Q: The target is a HicA family toxin from a bacterial type II toxin-antitoxin system, and the sequence may be one domain of it. The binder is a nanobody, a single antibody domain that mostly binds through three loops, CDR1 to CDR3. Both chains are numbered sequentially as shown.
Target: MAVREKRQIEGALERKGFTCRVTDHKYYYYYSLAGKKTLVKTKVSLGGKPKTIGGDLLSFMARQCKLTTPEFLELVDCTMDQKIYERVLFDRGLSLE
Starting binder: EVQLVESGGGVVQPGGSLRLSCAASGSISDDNVMAWYRQAPGKQRELVALIFDDGSIDSADSVKGRFTISRVNAKDTVYLQMNSLRPEDTALYYCYMLQKLRDDNVSYWGQGTLVTVSS
What does the site look like, and how far can the results be trusted?

A: HicA toxins are generally known as small RNA-cutting proteins. The site mixes charge and grease. Strand residues K41 and K43 and helix residue R63 make the target's surface basic, H25 sits on a nearby loop, and the helices add greasy L57 and F60 beside the acidic D56. The starting binder answers with acids: D31 in CDR1 pairs with the target's K43 and hydrogen-bonds to its H25, while in CDR2 D53 pairs with K43, D54 with K41 and D58 with R63. V33, L50 and F52 pack on the target's F60, and in CDR3 Y96 and L98 cover D56 and F60. All of this, structures and outcomes alike, is computed rather than measured, so whether any design really binds is unknown.

Q: Take D53→V in CDR2 together with L98→I in CDR3. One removes an acid, the other reshapes a greasy side chain. What happens?

A: The design carrying D53→V and L98→I is a poorer predicted binder than the starting parent, which stays in place. In the parent, D53 forms a salt bridge with the target's K43, and L98 packs on the target's D56, L57 and F60. The new design has no binding pose the prediction can settle on, so its contacts can't be read. A likely factor is that valine has no charge to offer a lysine, but the swaps came together and the share of each is unknown.

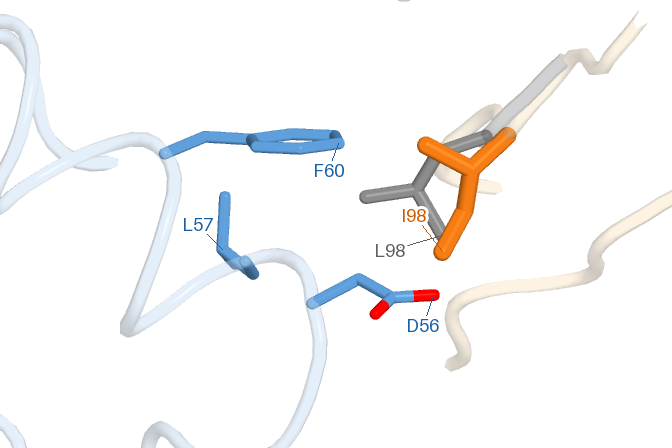
L98→I laid onto the earlier design's pose, near target residues D56, L57 and F60; the old side chain is gray, the new one orange and the target's residues blue. In every panel, a dashed line is a polar contact in that particular model; the text follows the consensus of the predictions, so the two can differ.

Q: Next, N105→Y, alone, near the end of CDR3. In the parent, N105 only grazes the target's L57. What does a tyrosine do there?

A: N105→Y increases predicted affinity by a large margin, and this design becomes the parent. Y105 packs on the target's P50 and L57, where asparagine had little hold. Nearby in CDR3, K100 now packs on the target's S45 and no longer sits near the like-charged K43, and D103 packs on K49. The probable reason is size and aromaticity: a broad ring covers a proline and a leucine far better than a small polar side chain can.

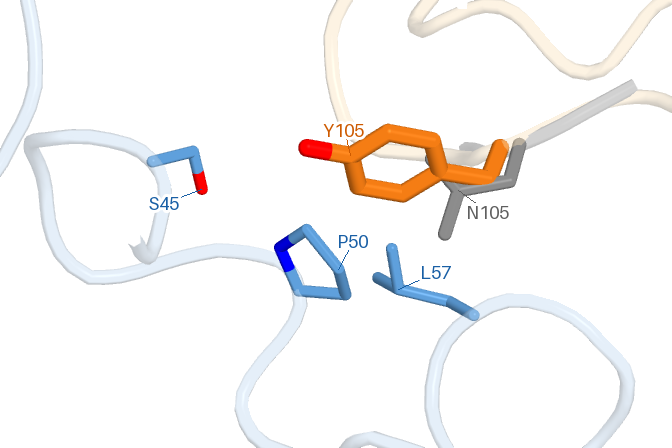
N105→Y near target residues S45, P50 and L57.

Q: With Y105 in the parent, consider K100→Y and L101→R, neighbors in CDR3. K100 packs on the target's S45 and hydrogen-bonds to the backbone of its K49; L101 has no lasting contact. How does the pair fare?

A: K100→Y with L101→R outperforms the parent in silico, by a clear step rather than a huge one, and both swaps are carried forward. Y100 keeps what K100 had, the packing on the target's S45 and the hydrogen bond to the backbone of K49. R101, like L101, makes no lasting contact with the target. The contacts therefore don't explain the gain. Tyrosine may suit this spot because it can pack and hydrogen-bond without bringing a positive charge near the target's lysines, though the pair was never split.

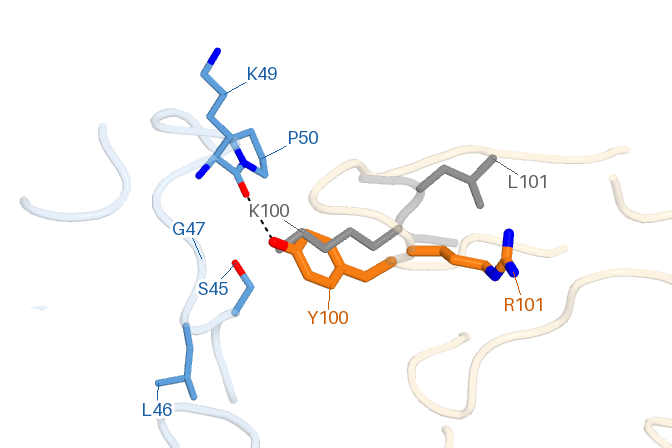
K100→Y and L101→R near target residues S45, L46, G47, K49 and P50.

Q: Now CDR1. D31 hydrogen-bonds to the target's H25, packs on it, and pairs with K43. What if D31→I is made alone?

A: D31→I is computed to be unfavorable, and the parent is kept. I31 has no lasting contact with the target, so the links to H25 and K43 both go. The pose shifts as well: N32 packs on the target's K43 and D54 on its K41, but L47 and D58 lose their packing on R63, Y96 loses its hydrogen bond to D56, and D30 ends up close to the like-charged D24. The simplest inference is that isoleucine can't replace an acid's polar, charged contacts.

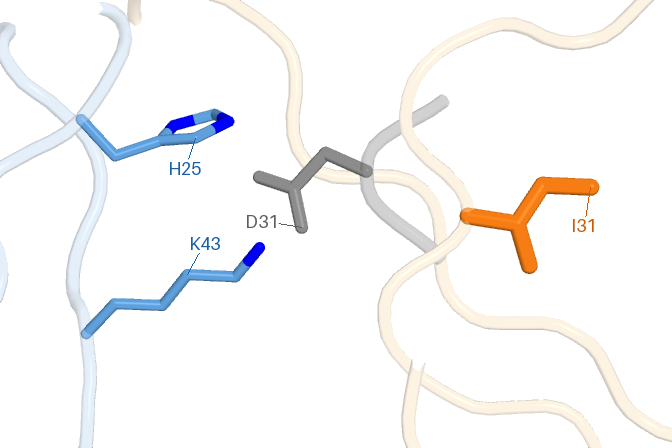
D31→I near target residues H25 and K43.

Q: Try D31→I again on the same parent, this time with S56→N in CDR2, where S56 has no lasting contact with the target. Does the company matter?

A: With D31→I and S56→N, predicted affinity decreases, so the parent doesn't change. I31 again loses the target's H25 and K43, and N56 merely brushes K66. The pose shifts much as it did with I31 alone: D30 again lies near the target's D24, and Y96 again gives up its hydrogen bond to D56. L50 does pick up packing on R63, while L47 and D58 lose theirs. N56 seems to offer too little contact to make up for the missing acid.

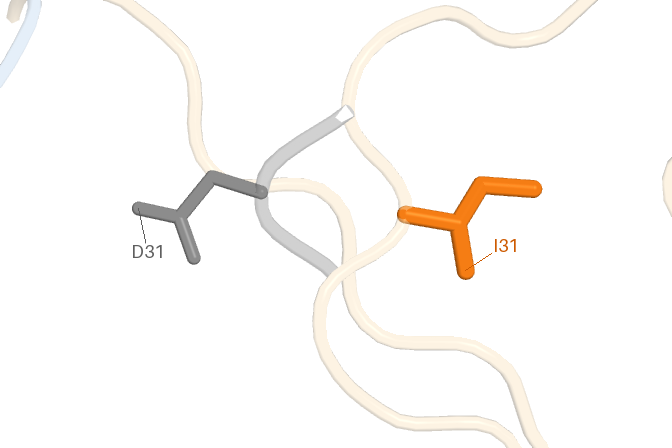
D31→I with the old binder laid onto the new pose; no target residue is close enough to be drawn.

Q: Then pair D31→I with S29→F, also in CDR1. S29 has no lasting contact with the target either. What is the result?

A: S29→F plus D31→I is a better predicted binder than the parent, and both swaps are kept. Neither F29 nor I31 holds the target directly. Instead, D30 now hydrogen-bonds to the target's H25, and Y105 gains a hydrogen bond to the backbone of S45; D58 loses its packing on R63. Since D31→I alone was unfavorable, adding F29 is what turns the result around in that setting. Perhaps the two greasy side chains support the loop from within, leaving D30 to do the polar work, but the contacts don't prove it, and S29→F was not tried alone.

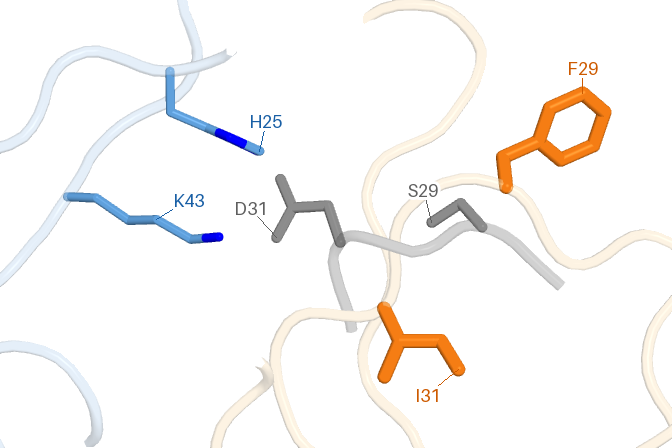
S29→F and D31→I near target residues H25 and K43.

Q: D30 now matters to the parent's contacts. What do D30→S in CDR1 and D58→P in CDR2 do together?

A: D30→S and D58→P together underperform the parent badly in silico, and neither is carried forward. The parent has D30 hydrogen-bonded to the target's H25 and D58 in a salt bridge with R63. No trustworthy pose emerges for the new design, so there are no new contacts to compare. Both swaps remove a negative charge facing a basic surface, which plausibly hurts, but their effects can't be separated.

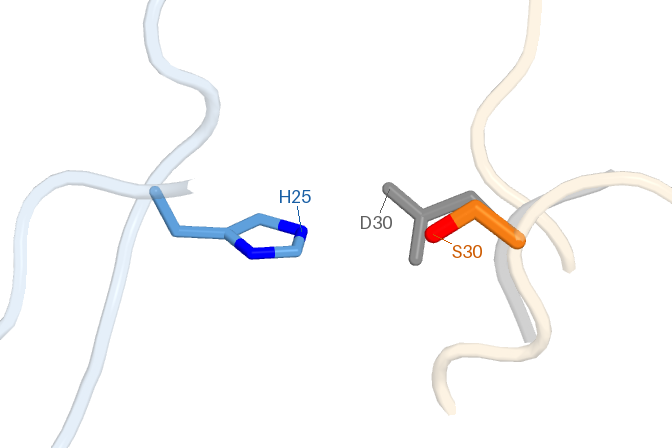
D30→S laid onto the earlier design's pose, near target residue H25.

Q: What about adding an acid? N32→D in CDR1 comes with D104→Y in CDR3. N32 lightly touches the target's K43, L57 and F60, and D104 grazes P50.

A: The design with N32→D and D104→Y is a far poorer predicted binder, and the parent remains. D32 does form a salt bridge with the target's K43, while Y104 makes only glancing contact with S45, K49 and P50. Y100 picks up packing on H25, K43 and L57, yet D30 loses its hydrogen bond to H25, and Y96 loses both its hydrogen bond to D56 and its packing there. One new charge pair, it seems, doesn't pay for those losses.

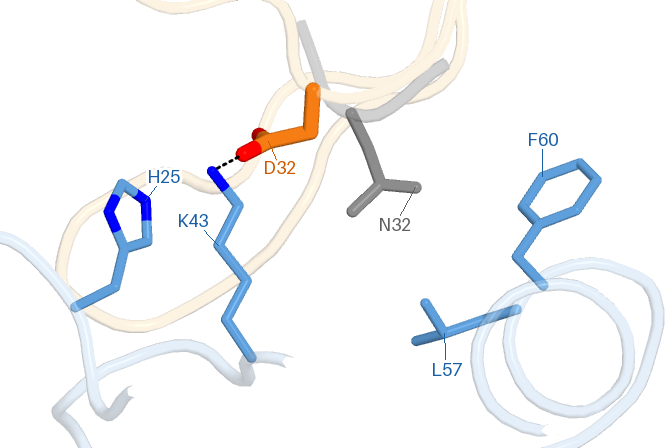
N32→D near target residues H25, K43, L57 and F60.

Q: S59→R, alone, sits toward the end of CDR2, where S59 just brushes the target's R63. Does a long, charged side chain change anything?

A: S59→R leaves predicted affinity about where it was, and the parent is retained. R59 has no lasting contact with the target, and the serine had little to lose. An arginine has no obvious reason to approach the target's R63, since like charges repel.

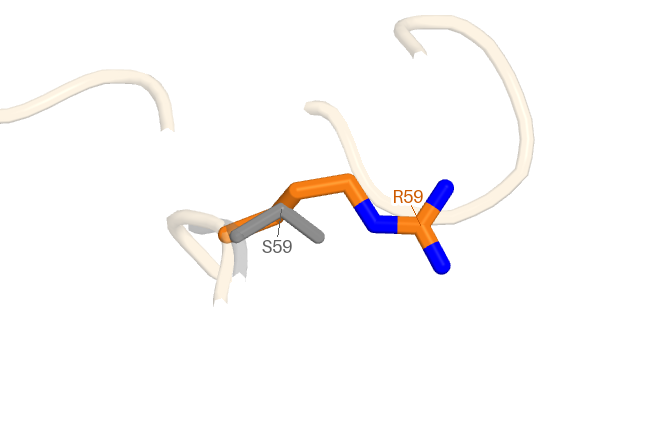
S59→R; no target residue is close enough to be drawn.

Q: Now put aromatics in place of two acids: D54→W in CDR2 and D103→Y in CDR3. What do they do to the interface?

A: D54→W with D103→Y is computed to be strongly unfavorable, so the parent stands. W54 packs on the target's K41 and Q64 in place of D54's salt bridge with K41, and Y103 packs on L46 where D103 had packed on K49. The pose shifts: Y37 gains a hydrogen bond to the target's D56, and Y100 packs on H25 and K43, but Y100 gives up S45 and the K49 backbone, and D30 gives up H25. Packing on a lysine probably doesn't replace pairing with its charge, though the blame can't be divided between the swaps.

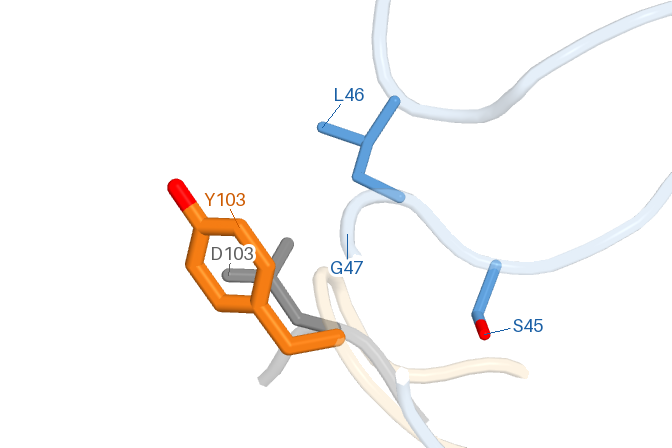
D103→Y with the old binder laid onto the new pose, near target residues S45, L46 and G47.

Q: D54→F in CDR2 comes with Y105→F in CDR3, which keeps the ring but drops the hydroxyl. Is that enough?

A: D54→F plus Y105→F sharply decreases predicted affinity, and the parent is unchanged. F54 packs on the target's Y27, K41 and K43 but can't form the salt bridge with K41. F105 still packs on P50 and L57 but loses the hydrogen bond to the backbone of S45. D30 gains a salt bridge with K43, while Y100 loses its bond to the K49 backbone. The likely cost is polar, since both new side chains lack the groups that made those contacts, but which one matters more is open.

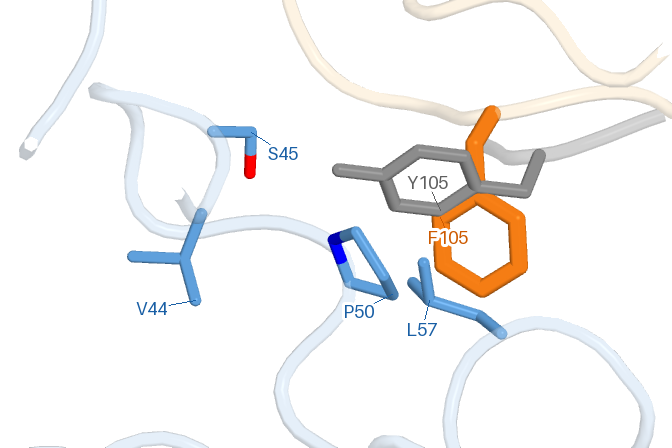
Y105→F near target residues V44, S45, P50 and L57.

Q: Stay with the tyrosines of CDR3: Y96→H and Y100→H together. Y96 hydrogen-bonds to the target's D56 and packs on D56 and F60. How does the design do?

A: Y96→H and Y100→H give a much poorer predicted binder, and the parent is kept. The prediction finds no pose worth relying on, so the fate of Y100's contacts with the target's S45 and K49 is unknown too. Histidine has a smaller ring and no hydroxyl, which may be too little at either position, but this pair alone can't say which swap does the harm.

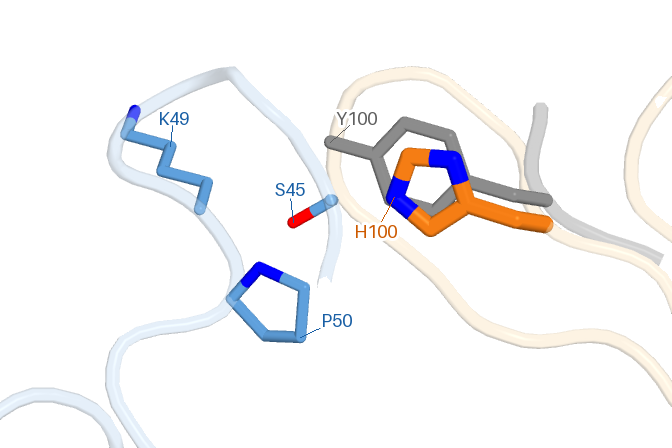
Y100→H laid onto the earlier design's pose, near target residues S45, K49 and P50.

Q: And Y100→T with Y105→T, which keeps a hydroxyl at each position but removes the ring?

A: Y100→T and Y105→T underperform by a wide margin in silico, leaving the parent as it was. T100 packs on the target's H25 and S45 and bonds to H25 through its own backbone, while T105 only skims S45, K49, P50 and L57. In the shifted pose, D54 packs on K41 and R102 gains contacts with L46, but D30 loses H25, Y96 loses its hydrogen bond to D56, and L98 loses L57. A hydroxyl without a ring is probably too small to cover this surface.

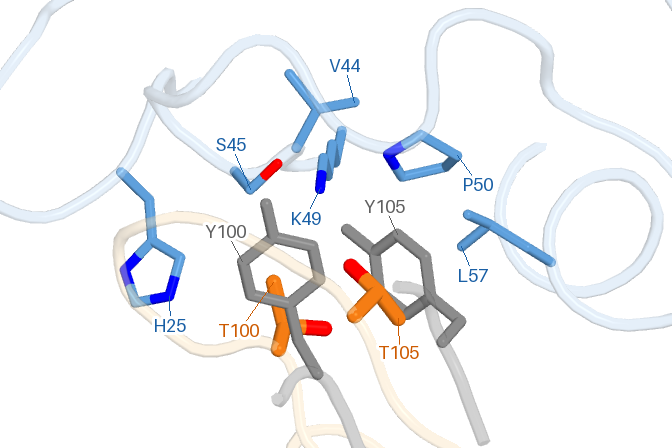
Y100→T and Y105→T near target residues H25, V44, S45, K49, P50 and L57.

Q: What does Y96→H do with nothing else changed?

A: Y96→H by itself makes predicted affinity fall heavily, and the parent holds. Again no dependable pose appears, so what replaces the contacts with the target's D56 and F60 can't be described. This single swap does show that losing Y96 is harmful enough on its own, whatever Y100→H added in the earlier pair. Histidine's smaller ring and missing hydroxyl are the likely reason.

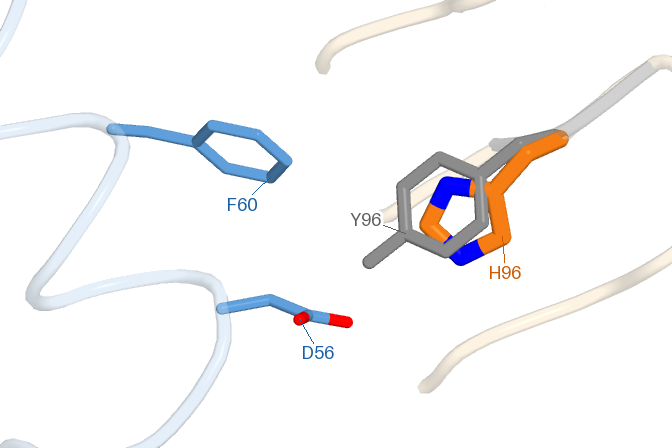
Y96→H laid onto the earlier design's pose, near target residues D56 and F60.

Q: Consider two aromatics turned aliphatic: F52→L in CDR2, which faces the target's F60 and Q64, and Y105→I in CDR3.

A: F52→L with Y105→I is computed to be highly unfavorable, and the parent stays. No pose can be trusted here, so the loss can't be traced to particular contacts. In the parent, F52 packs on the target's F60 and Q64, and Y105 packs on P50 and L57 while bonding to the backbone of S45. Leucine and isoleucine are greasy but lack an aromatic ring, and isoleucine can't make that hydrogen bond. The swaps share the result.

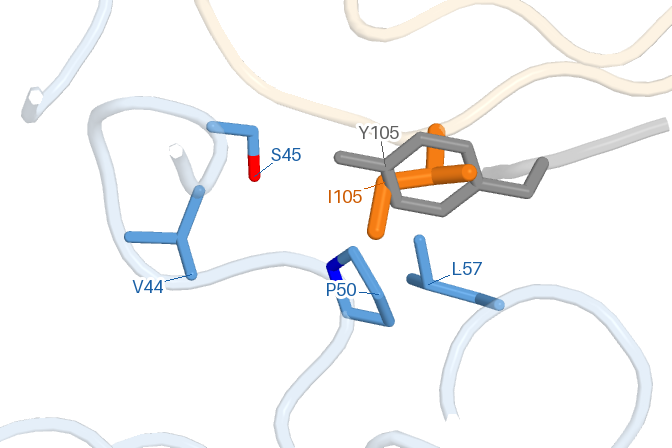
Y105→I near target residues V44, S45, P50 and L57.

Q: Finally for these positions, D58→N in CDR2 with Y96→K in CDR3. A lysine would put a positive charge near the target's D56. Does that help?

A: D58→N and Y96→K together yield a far poorer predicted binder, and the parent is not replaced. Once more the pose is too uncertain to read. Asparagine resembles aspartate in size but has no charge for the target's R63, and lysine lacks the ring that packs on F60. Any attraction between K96 and D56 evidently doesn't make up for the combined loss.

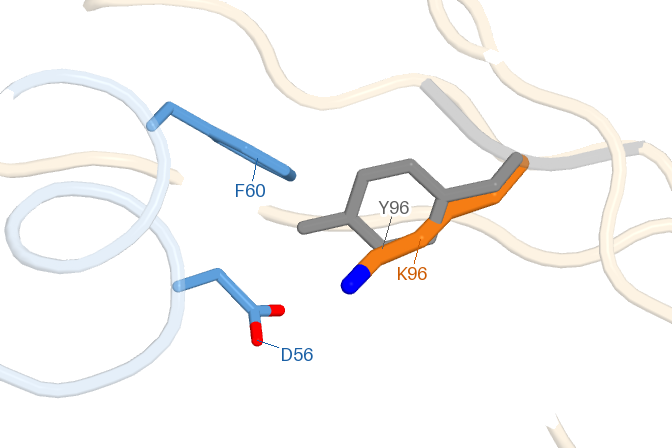
Y96→K laid onto the earlier design's pose, near target residues D56 and F60.

Q: Which design is the overall best?

A: It is the parent that has stood since S29→F and D31→I were added, carrying those two with K100→Y, L101→R and N105→Y. It is a far better predicted binder than the starting design.
Best design: EVQLVESGGGVVQPGGSLRLSCAASGSIFDINVMAWYRQAPGKQRELVALIFDDGSIDSADSVKGRFTISRVNAKDTVYLQMNSLRPEDTALYYCYMLQYRRDDYVSYWGQGTLVTVSS

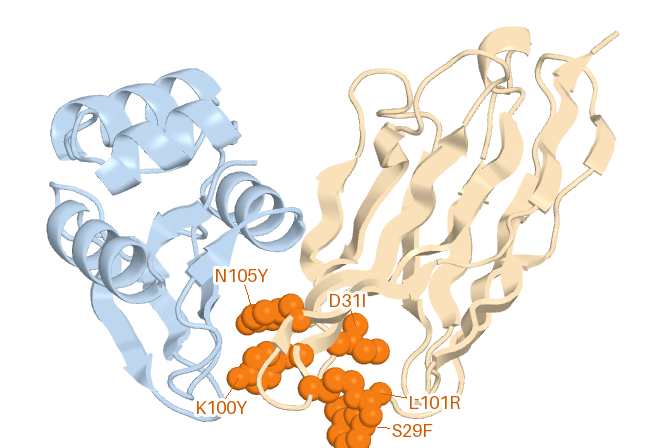
The whole final complex, target pale blue and binder pale orange, with the side chains that differ from the start as orange spheres.

Q: So what does this target want from a binder?

A: The predictions favor acids facing the basic patch: D53 for the target's K43, D54 for K41 and D58 for R63, with D30 bonding to H25. Every swap tried at these four positions lost, though always in company, so the cost of each alone is unsettled. Acids aren't favored everywhere: D31 could give way once F29 was present, and D32 didn't help alongside Y104.

In CDR3 the predictions favor tyrosines. Y96, on the target's D56 and F60, has the firmest case for staying, because histidine alone was enough to ruin the prediction. Y105, on P50 and L57, brought a large gain by itself; phenylalanine, threonine and isoleucine there all fared far worse, each beside another swap. Y100, at S45 and K49, looks useful, but its gain came with R101.

Around the target's F60, the best design keeps greasy side chains at V33, L50, F52 and L98. Only F52 and L98 were tested, each in a losing pair, so this advice is softer. Position 59 seems to tolerate change without rewarding it. What to avoid, on these predictions, is trading the CDR2 acids for neutral or greasy side chains, or the CDR3 tyrosines for anything that lacks either the broad ring or the hydroxyl.